# Reading a minibinder interface on dihydrofolate reductase

A helical methionine sits in the middle of this site on bacterial dihydrofolate reductase, with a tryptophan-bearing loop to one side and a proline-bearing loop to the other. A 93-residue minibinder lays its third helix across the site, with its second helix alongside.

Target sequence: MISMICAIGKNREIGFNQKLLWNLPEDMRHFVKVTSGHTVIMGEKTYQSIGKPLPNRKNIVVTLDKNFTAIGCDVRYSLEEVLSEYKNSTEEIFVIGGGTIYRLALPMADKLYLTLVDDAPEADTFFPDYAEFNQIISEEAMDNGQYKFKFVELTR

Starting binder: DKAKKFYKYLKKYVKKIAKKYDDLSKEERQKAKREVYDELLEYLGDEEDALVLMLNFHFMVKNDAKNEELQDAFLNILALFLNGEGKEVVENQ

Co-folded model of the target and the binder:
């Protein structure tokens, strides 16, 4: 089962100038809880930004750079090949970014864990159009005084 | 008291790293994040709490390490975790 997890703005904003758009400790906790004990799949730039494997998870890093190294991670060279291994698995795995990885993974994804932030900041990186994921499984509204946001779970 | 001593220690370390962060190499930046995580894990004894705090540190340094408002935001969240309130702040849903 292939899941994707991301925080997005009103117009699917996810980043600007390689910077994160929101400081949301509640979303960071949510991410940690949802993905804990699962396989996570990320692109090279996302791994380099985090700087270490996420503990208590199998970490897969997808890159085109055959010289890329990431100690403690499973380095792979084809996102489609990796996702095909999990397509019919009972194991739930999480695509955690970045923008290119989300765009390429969406056609194979079964479920979306989105944090919908009530904000439309300037952005240069966007989550792919997810209109076909129109079945709401779960929805939880949050307000931390600075931002209003929702944790939503979507399927096709 | 123990939490107060650790807070002062980590605050000093974080401020020192923040001051020079933009001049650090990619490897040095990654090392700083690992060191912050390791210090937090050693004190807190909880990998997920340490990871949440490391992600907050990452947000600060990725956006603007020298921004005092971002530094204060991280330090306030750190103080809540050291007082045992951090899980309640982020787990109330």
């Amino acid at each position: 089962m292939i899941s994707m997890i991301c925080a997005i703005g009103k117009n699917r904003e996810i980043g600007f100038n390689q910077k994160l758009l929101w400081n949301l400790p509640e979303d960071m906790r949510h991410f940690v809880k949802v993905t804990s004990g699962h396989t996570v799949i990320m692109g090279e730039k996302t791994y380099q930004s985090i700087g270490k494997p996420l503990p208590n998870r199998k970490n897969i890093v997808v890159t085109l750079d055959k010289n890329f190294t990431a100690i403690g991670c499973d380095v792979r060279y084809s996102l489609e090949e990796v996702l095909s291994e999990y397509k019919n698995s009972t194991e739930e795995i999480f695509v955690i970014g970045g923008g290119t990885i989300y765009r390429l993974a969406l056609p194979m994804a079964d479920k979306l864990y989105l944090t919908l932030v009530d904000d439309a900041p300037e952005a240069d990186t966007f989550f792919p159009d997810y209109a076909e994921f129109n079945q709401i499984i779960s929805e939880e509204a949050m307000d931390n005084g600075q931002y209003k946001f929702k944790f939503v779970e979507l399927t096709r | 008291d123990k939490a107060k001593k650790f807070y002062k220690y980590l605050k000093k370390y974080v401020k020192k790293i923040a001051k020079k962060y933009d001049d650090l190499s990619k490897e040095e930046r990654q090392k700083a994040k690992r060191e912050v995580y390791d210090e937090l894990l050693e004190y807190l004894g909880d990998e997920e709490d340490a990871l949440v705090l490391m992600l907050n540190f990452h947000f600060m340094v990725k956006n603007d390490a020298k921004n005092e408002e971002l530094q204060d935001a991280f330090l306030n969240i750190l103080a809540l975790f050291l007082n045992g309130e951090g899980k309640e702040v982020v787990e109330n849903q």

Every structure and every shift in binding described here comes from computation, not experiment. Each round is compared with the parent sequence, meaning the best design up to that point, and all substitutions are in the binder.

## The rim of the site

Round 1 changes N to D at position 63, which is predicted to weaken binding. In the parent, N63 on binder helix 3 hydrogen-bonds through its backbone to target K19 and also bonds to the backbone of target L20. The variant cannot be placed reliably. One possible reason is that aspartate lacks the amide that lets asparagine donate a hydrogen bond.

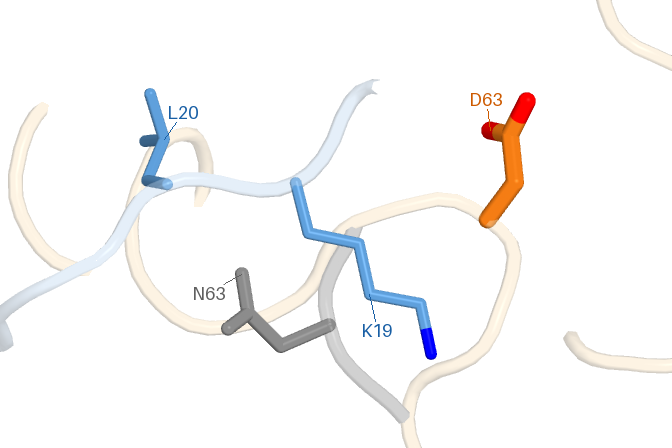
N to D at position 63, overlaid on the parent's pose, with the old side chain gray, the new one orange and target K19 and L20 blue. In every panel, a dashed line is a polar contact in that particular model; only those that persist from model to model count as bonds in the text.

Round 2, K to L at position 26, outperforms the parent in silico by a wide margin and is carried forward. On binder helix 2, the lysine both touches and hydrogen-bonds to target Q48, while leucine keeps only the packing. That bond is evidently dispensable, and a less flexible, helix-friendly side chain may sit better here.

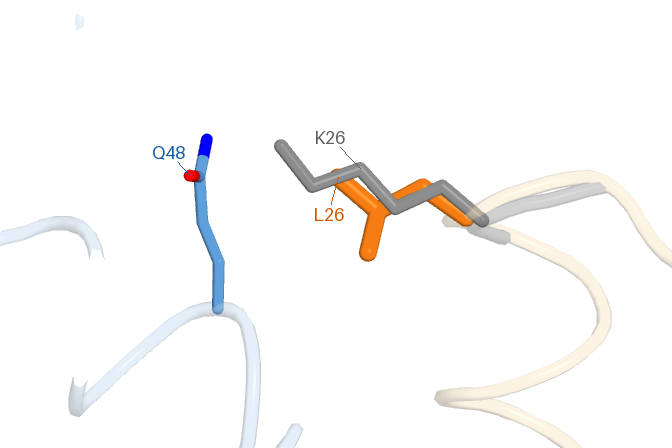
K to L at position 26, beside target Q48.

In round 3, Q to L at position 93 is computed to be unfavorable. The binder's terminal glutamine has no consistent partner, and leucine reaches target M142. Elsewhere, hydrogen bonds disappear between binder R34 and the target G51 backbone, and between binder N56 and target N23. Those losses may outweigh the new hydrophobic contact.

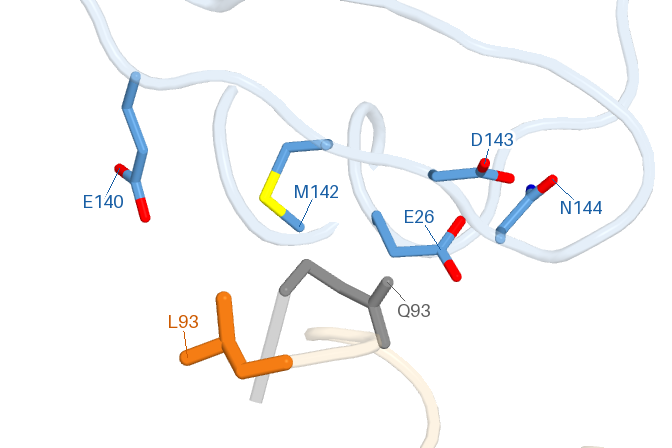
Q to L at position 93, with target E26, E140 and M142.

## Helix 3 and its flanking contacts

Round 4 substitutes H to I at position 58, is predicted to strengthen binding, and gives the new parent sequence. Histidine on helix 3 rests against target S49 and hydrogen-bonds to its side chain and backbone. Isoleucine meets target I50 instead. This nonpolar pairing seems worth the cost, which includes the backbone bonds that binder Q30 and K62 make to target Q48 and Q18, and the contact of binder F59 with target M28.

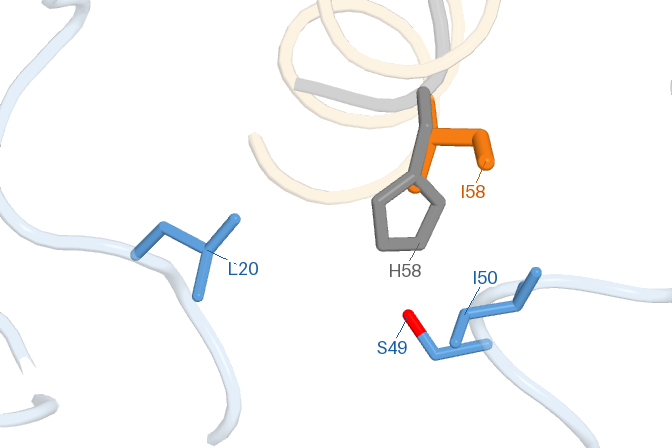
H to I at position 58, with target L20, S49 and I50.

Round 5 combines F to P at position 59 with N to W at position 63, and is predicted to be severely damaging. Binder F59 normally lies against target L20, W22 and N23, while binder N63 bonds to the same loop. No trustworthy pose emerges for the variant. Proline probably disturbs the helix and tryptophan may crowd the loop, but their effects cannot be separated.

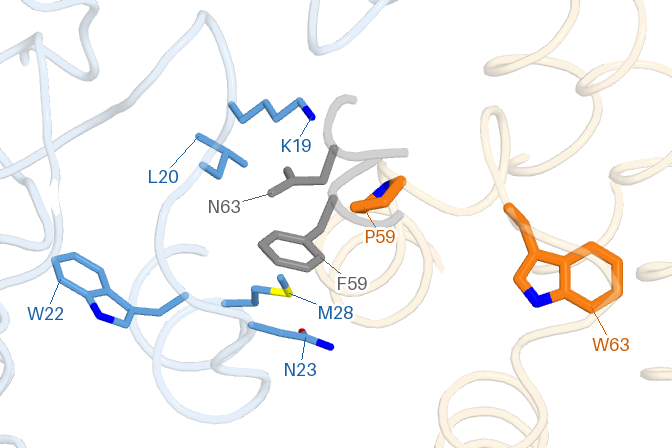
F to P at position 59 and N to W at position 63, overlaid on the parent's pose near target K19, L20, W22 and N23.

Round 6 pairs R to H at position 34 with V to I at position 90. The pair is predicted to be tolerated, with essentially no change, so the parent stays. Histidine on helix 2 touches target K52 just as arginine does. On helix 5, valine only grazes target E26, whereas isoleucine reaches target P25, E26 and R29. Broader contact does not automatically improve a design.

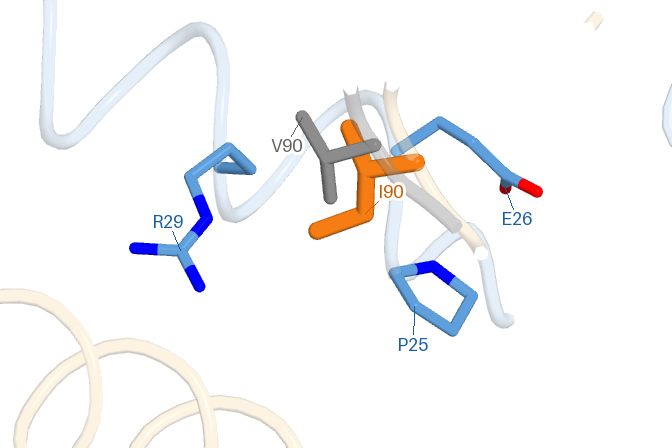
V to I at position 90, with target P25, E26 and R29.

In round 7, N to R at position 56 plus E to F at position 91 underperforms badly in silico. Binder N56 lies against target M28, and binder E91 on helix 5 has no stable contact in the parent. The variant's placement is uncertain. Arginine may be too large for the central position, though the phenylalanine could also contribute.

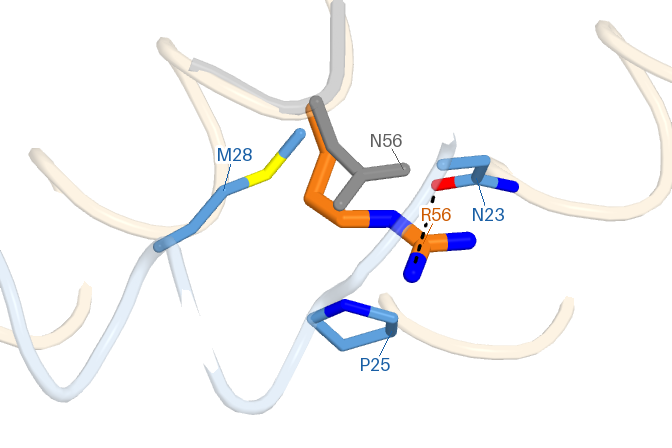
N to R at position 56, with target N23, P25 and M28.

Round 8 makes V to Q at position 52 and Q to H at position 93, and is far inferior by the score. The helix 3 valine nestles among target M28, R29 and V32, while the terminal glutamine has no lasting partner. The variant has no dependable binding pose. A polar amide on that largely nonpolar surface is the likelier problem, although it is not tested alone.

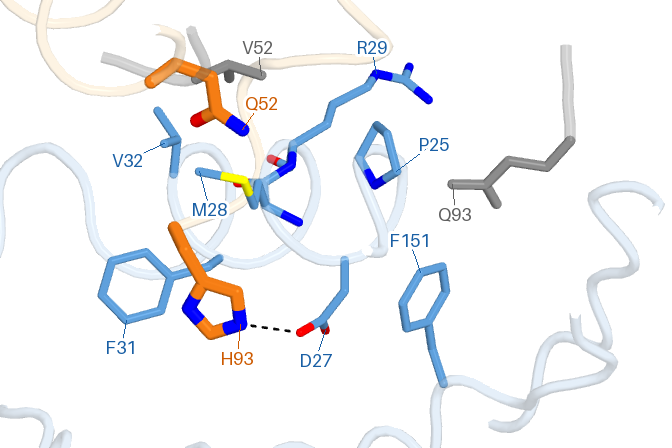
V to Q at position 52 and Q to H at position 93, with target residues including M28, R29 and V32.

## The target stretch from Q48 to K52

Round 9, R to K at position 34 with K to D at position 62, is predicted to be advantageous, and both substitutions are kept. Position 34 still touches target K52, and position 62 on helix 3 still hydrogen-bonds to target S49. Binder Q30 regains its bond to the target Q48 backbone, and binder F59 returns to target M28. Less positive charge near target K19 might help, but neither substitution can take sole credit.

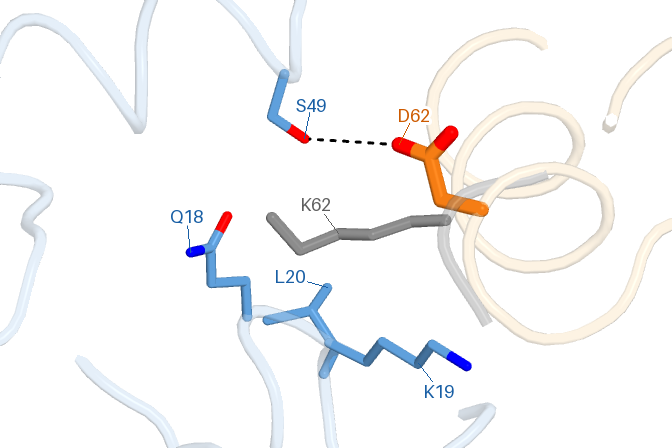
K to D at position 62, with target Q18, K19, L20 and S49.

Round 10 takes K to D at position 34 and is computed to be unfavorable. Aspartate still touches target K52 but forms no salt bridge, and hydrogen bonds are lost from binder Q30 and E48 to target Q48 and S36. Facing a lysine with an acid looks attractive on paper, but aspartate's short reach and poor helix propensity may count for more.

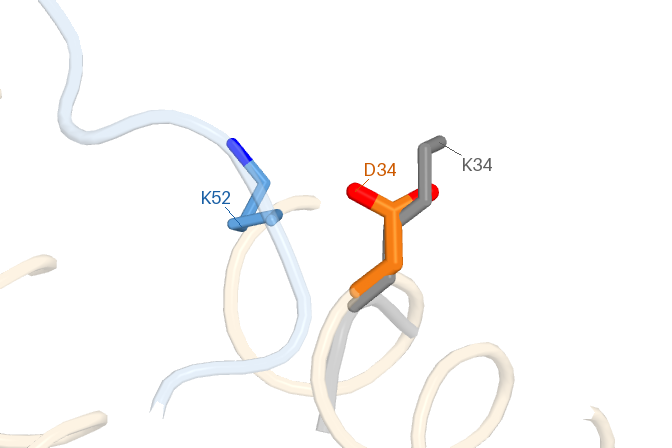
K to D at position 34, beside target K52.

With L to A at position 26, round 11 is predicted to weaken binding. Alanine no longer holds the contact that leucine makes with target Q48. Binder Q30, F59 and D62 also lose interactions with target Q48, M28 and S49, respectively, suggesting that leucine's bulk helps seat more than its own corner.

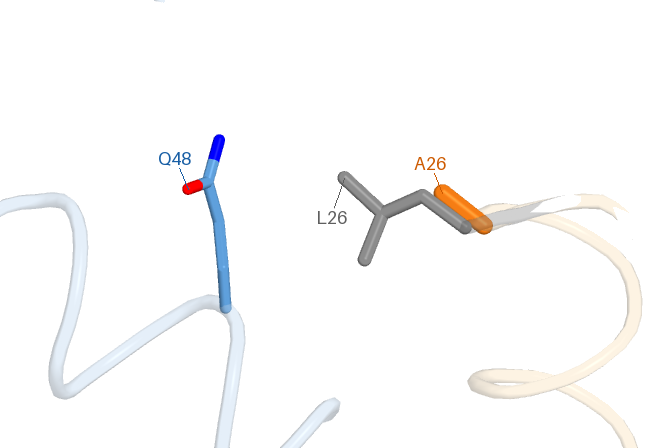
L to A at position 26, beside target Q48.

## The patches around target M28 and P55

Round 12 brings V to F at position 52 and F to Y at position 59. The variant is superior by the score and becomes the parent sequence. Binder F52 keeps target M28 and R29 and trades target V32 for P25. Binder Y59 retains the old ring's packing and adds a hydrogen bond to the target N23 backbone, presumably through its hydroxyl. Binder E47 and E48 also gain bonds to target N56, with E47 settling against target P55. Either substitution, or both, could be responsible.

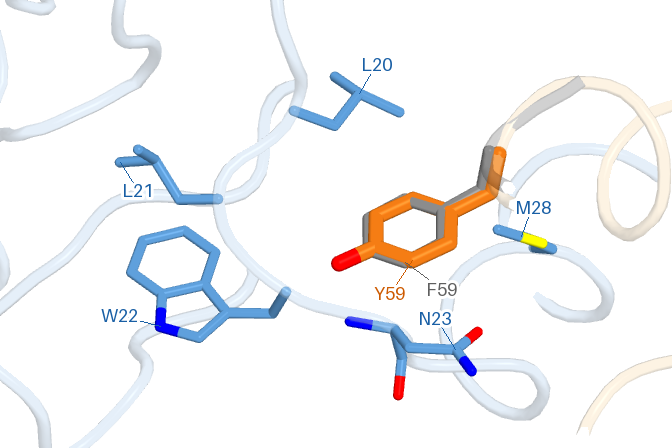
F to Y at position 59, with target L20, W22, N23 and M28.

In round 13, Y to L at position 37 with V to K at position 90 is predicted to be highly damaging. The helix 2 tyrosine spans target K52 and P55, but leucine reaches only K52. Valine touches target R29, whereas lysine finds no regular partner, perhaps through charge repulsion. Binder E47 and E48 lose their bonds to target N56, and binder M54 leaves target K52.

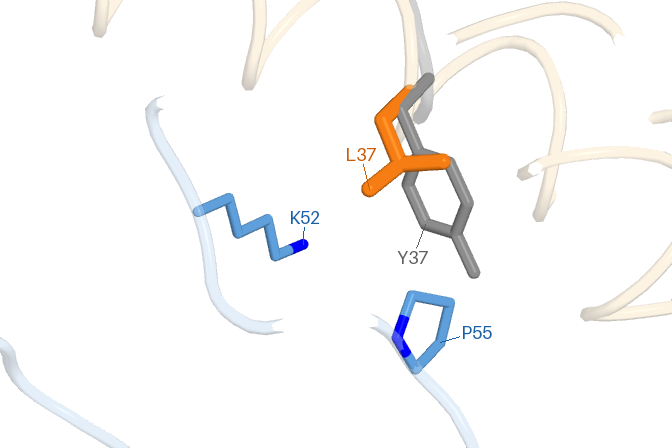
Y to L at position 37, with target K52 and P55.

Round 14 tests I to N at position 58, which greatly underperforms in silico. The contact with target I50 vanishes with nothing in its place, and binder Q30 loses its bond to the target Q48 backbone. Histidine and asparagine both trail isoleucine, which points to a preference for hydrophobic packing here.

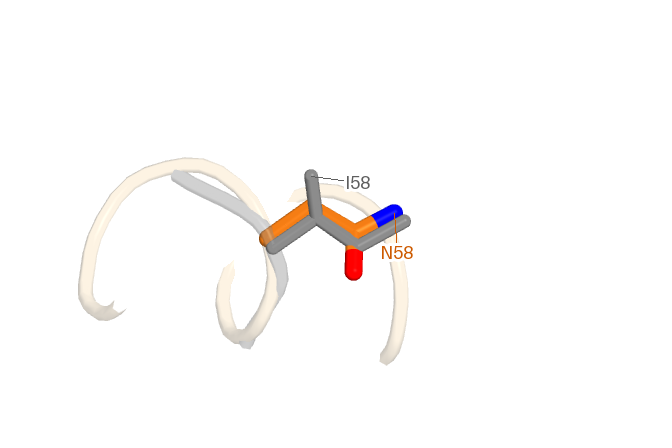
I to N at position 58, with the parent binder overlaid on the variant's pose.

Round 15, L to K at position 51, is computed to be strongly unfavorable. This helix 3 leucine sits among target V32, L54 and P55, and the lysine variant has no reliable placement. Burying a charge among those nonpolar side chains is the likely cost.

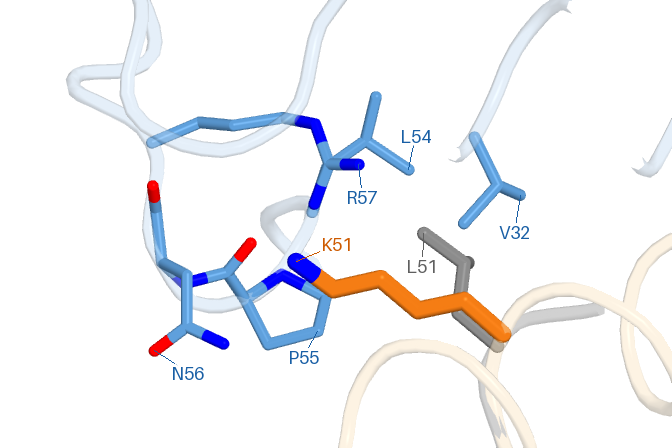
L to K at position 51, overlaid on the parent's pose near target V32, L54 and P55.

Round 16 joins E to K at position 42 with F to V at position 52, and is inferior by the score. Position 42 on helix 2 has no persistent contact either way. Valine swaps target P25 back for V32, and binder N63 gains contact with target K19. However, binder Y59 loses its bond to target N23 and binder E47 leaves target P55. F52 may therefore help position the tyrosine, although the charge reversal could matter too.

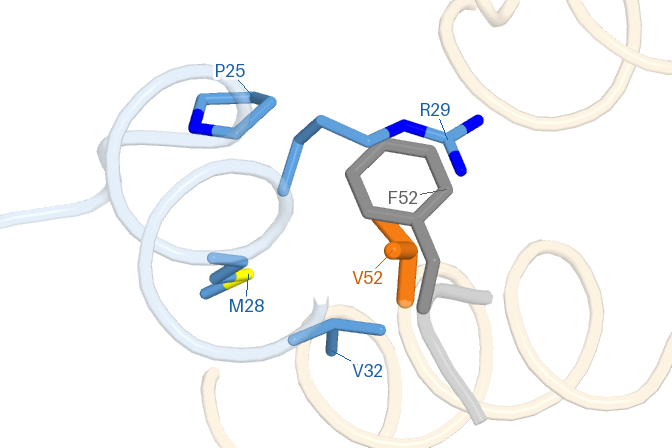
F to V at position 52, with target P25, M28, R29 and V32.

## The whole interface

The best design comes from round 12 and far outperforms the start in silico. It carries L26, K34, F52, I58, Y59 and D62.

Final binder: DKAKKFYKYLKKYVKKIAKKYDDLSLEERQKAKKEVYDELLEYLGDEEDALFLMLNFIYMVDNDAKNEELQDAFLNILALFLNGEGKEVVENQ

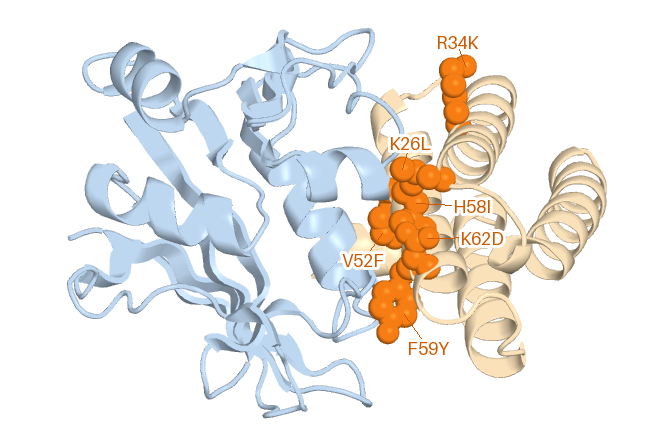
The final complex, with the target pale blue, the binder pale orange and side chains that differ from the start as orange spheres.

The predictions favor a hydrophobic face on binder helix 3: L51 against target V32, L54 and P55, F52 and L55 against target M28, and I58 against target I50. Alongside F52, they favor tyrosine at position 59 for the loop around target W22. Polar binder residues line the edges, with N63 bonding to that loop, D62 to target S49, and E48 and D49 forming salt bridges with target R57 and R29.

On binder helix 2, the favored arrangement has leucine at 26, a long side chain such as lysine at 34, and tyrosine at 37. The modelled results argue against lysine at 51, polar residues at 58, alanine at 26, and aspartate at 34 or 63. Paired substitutions also cast suspicion on glutamine at 52, arginine at 56 and proline at 59, while extra hydrophobic contact at the binder's C-terminal end brings no predicted gain.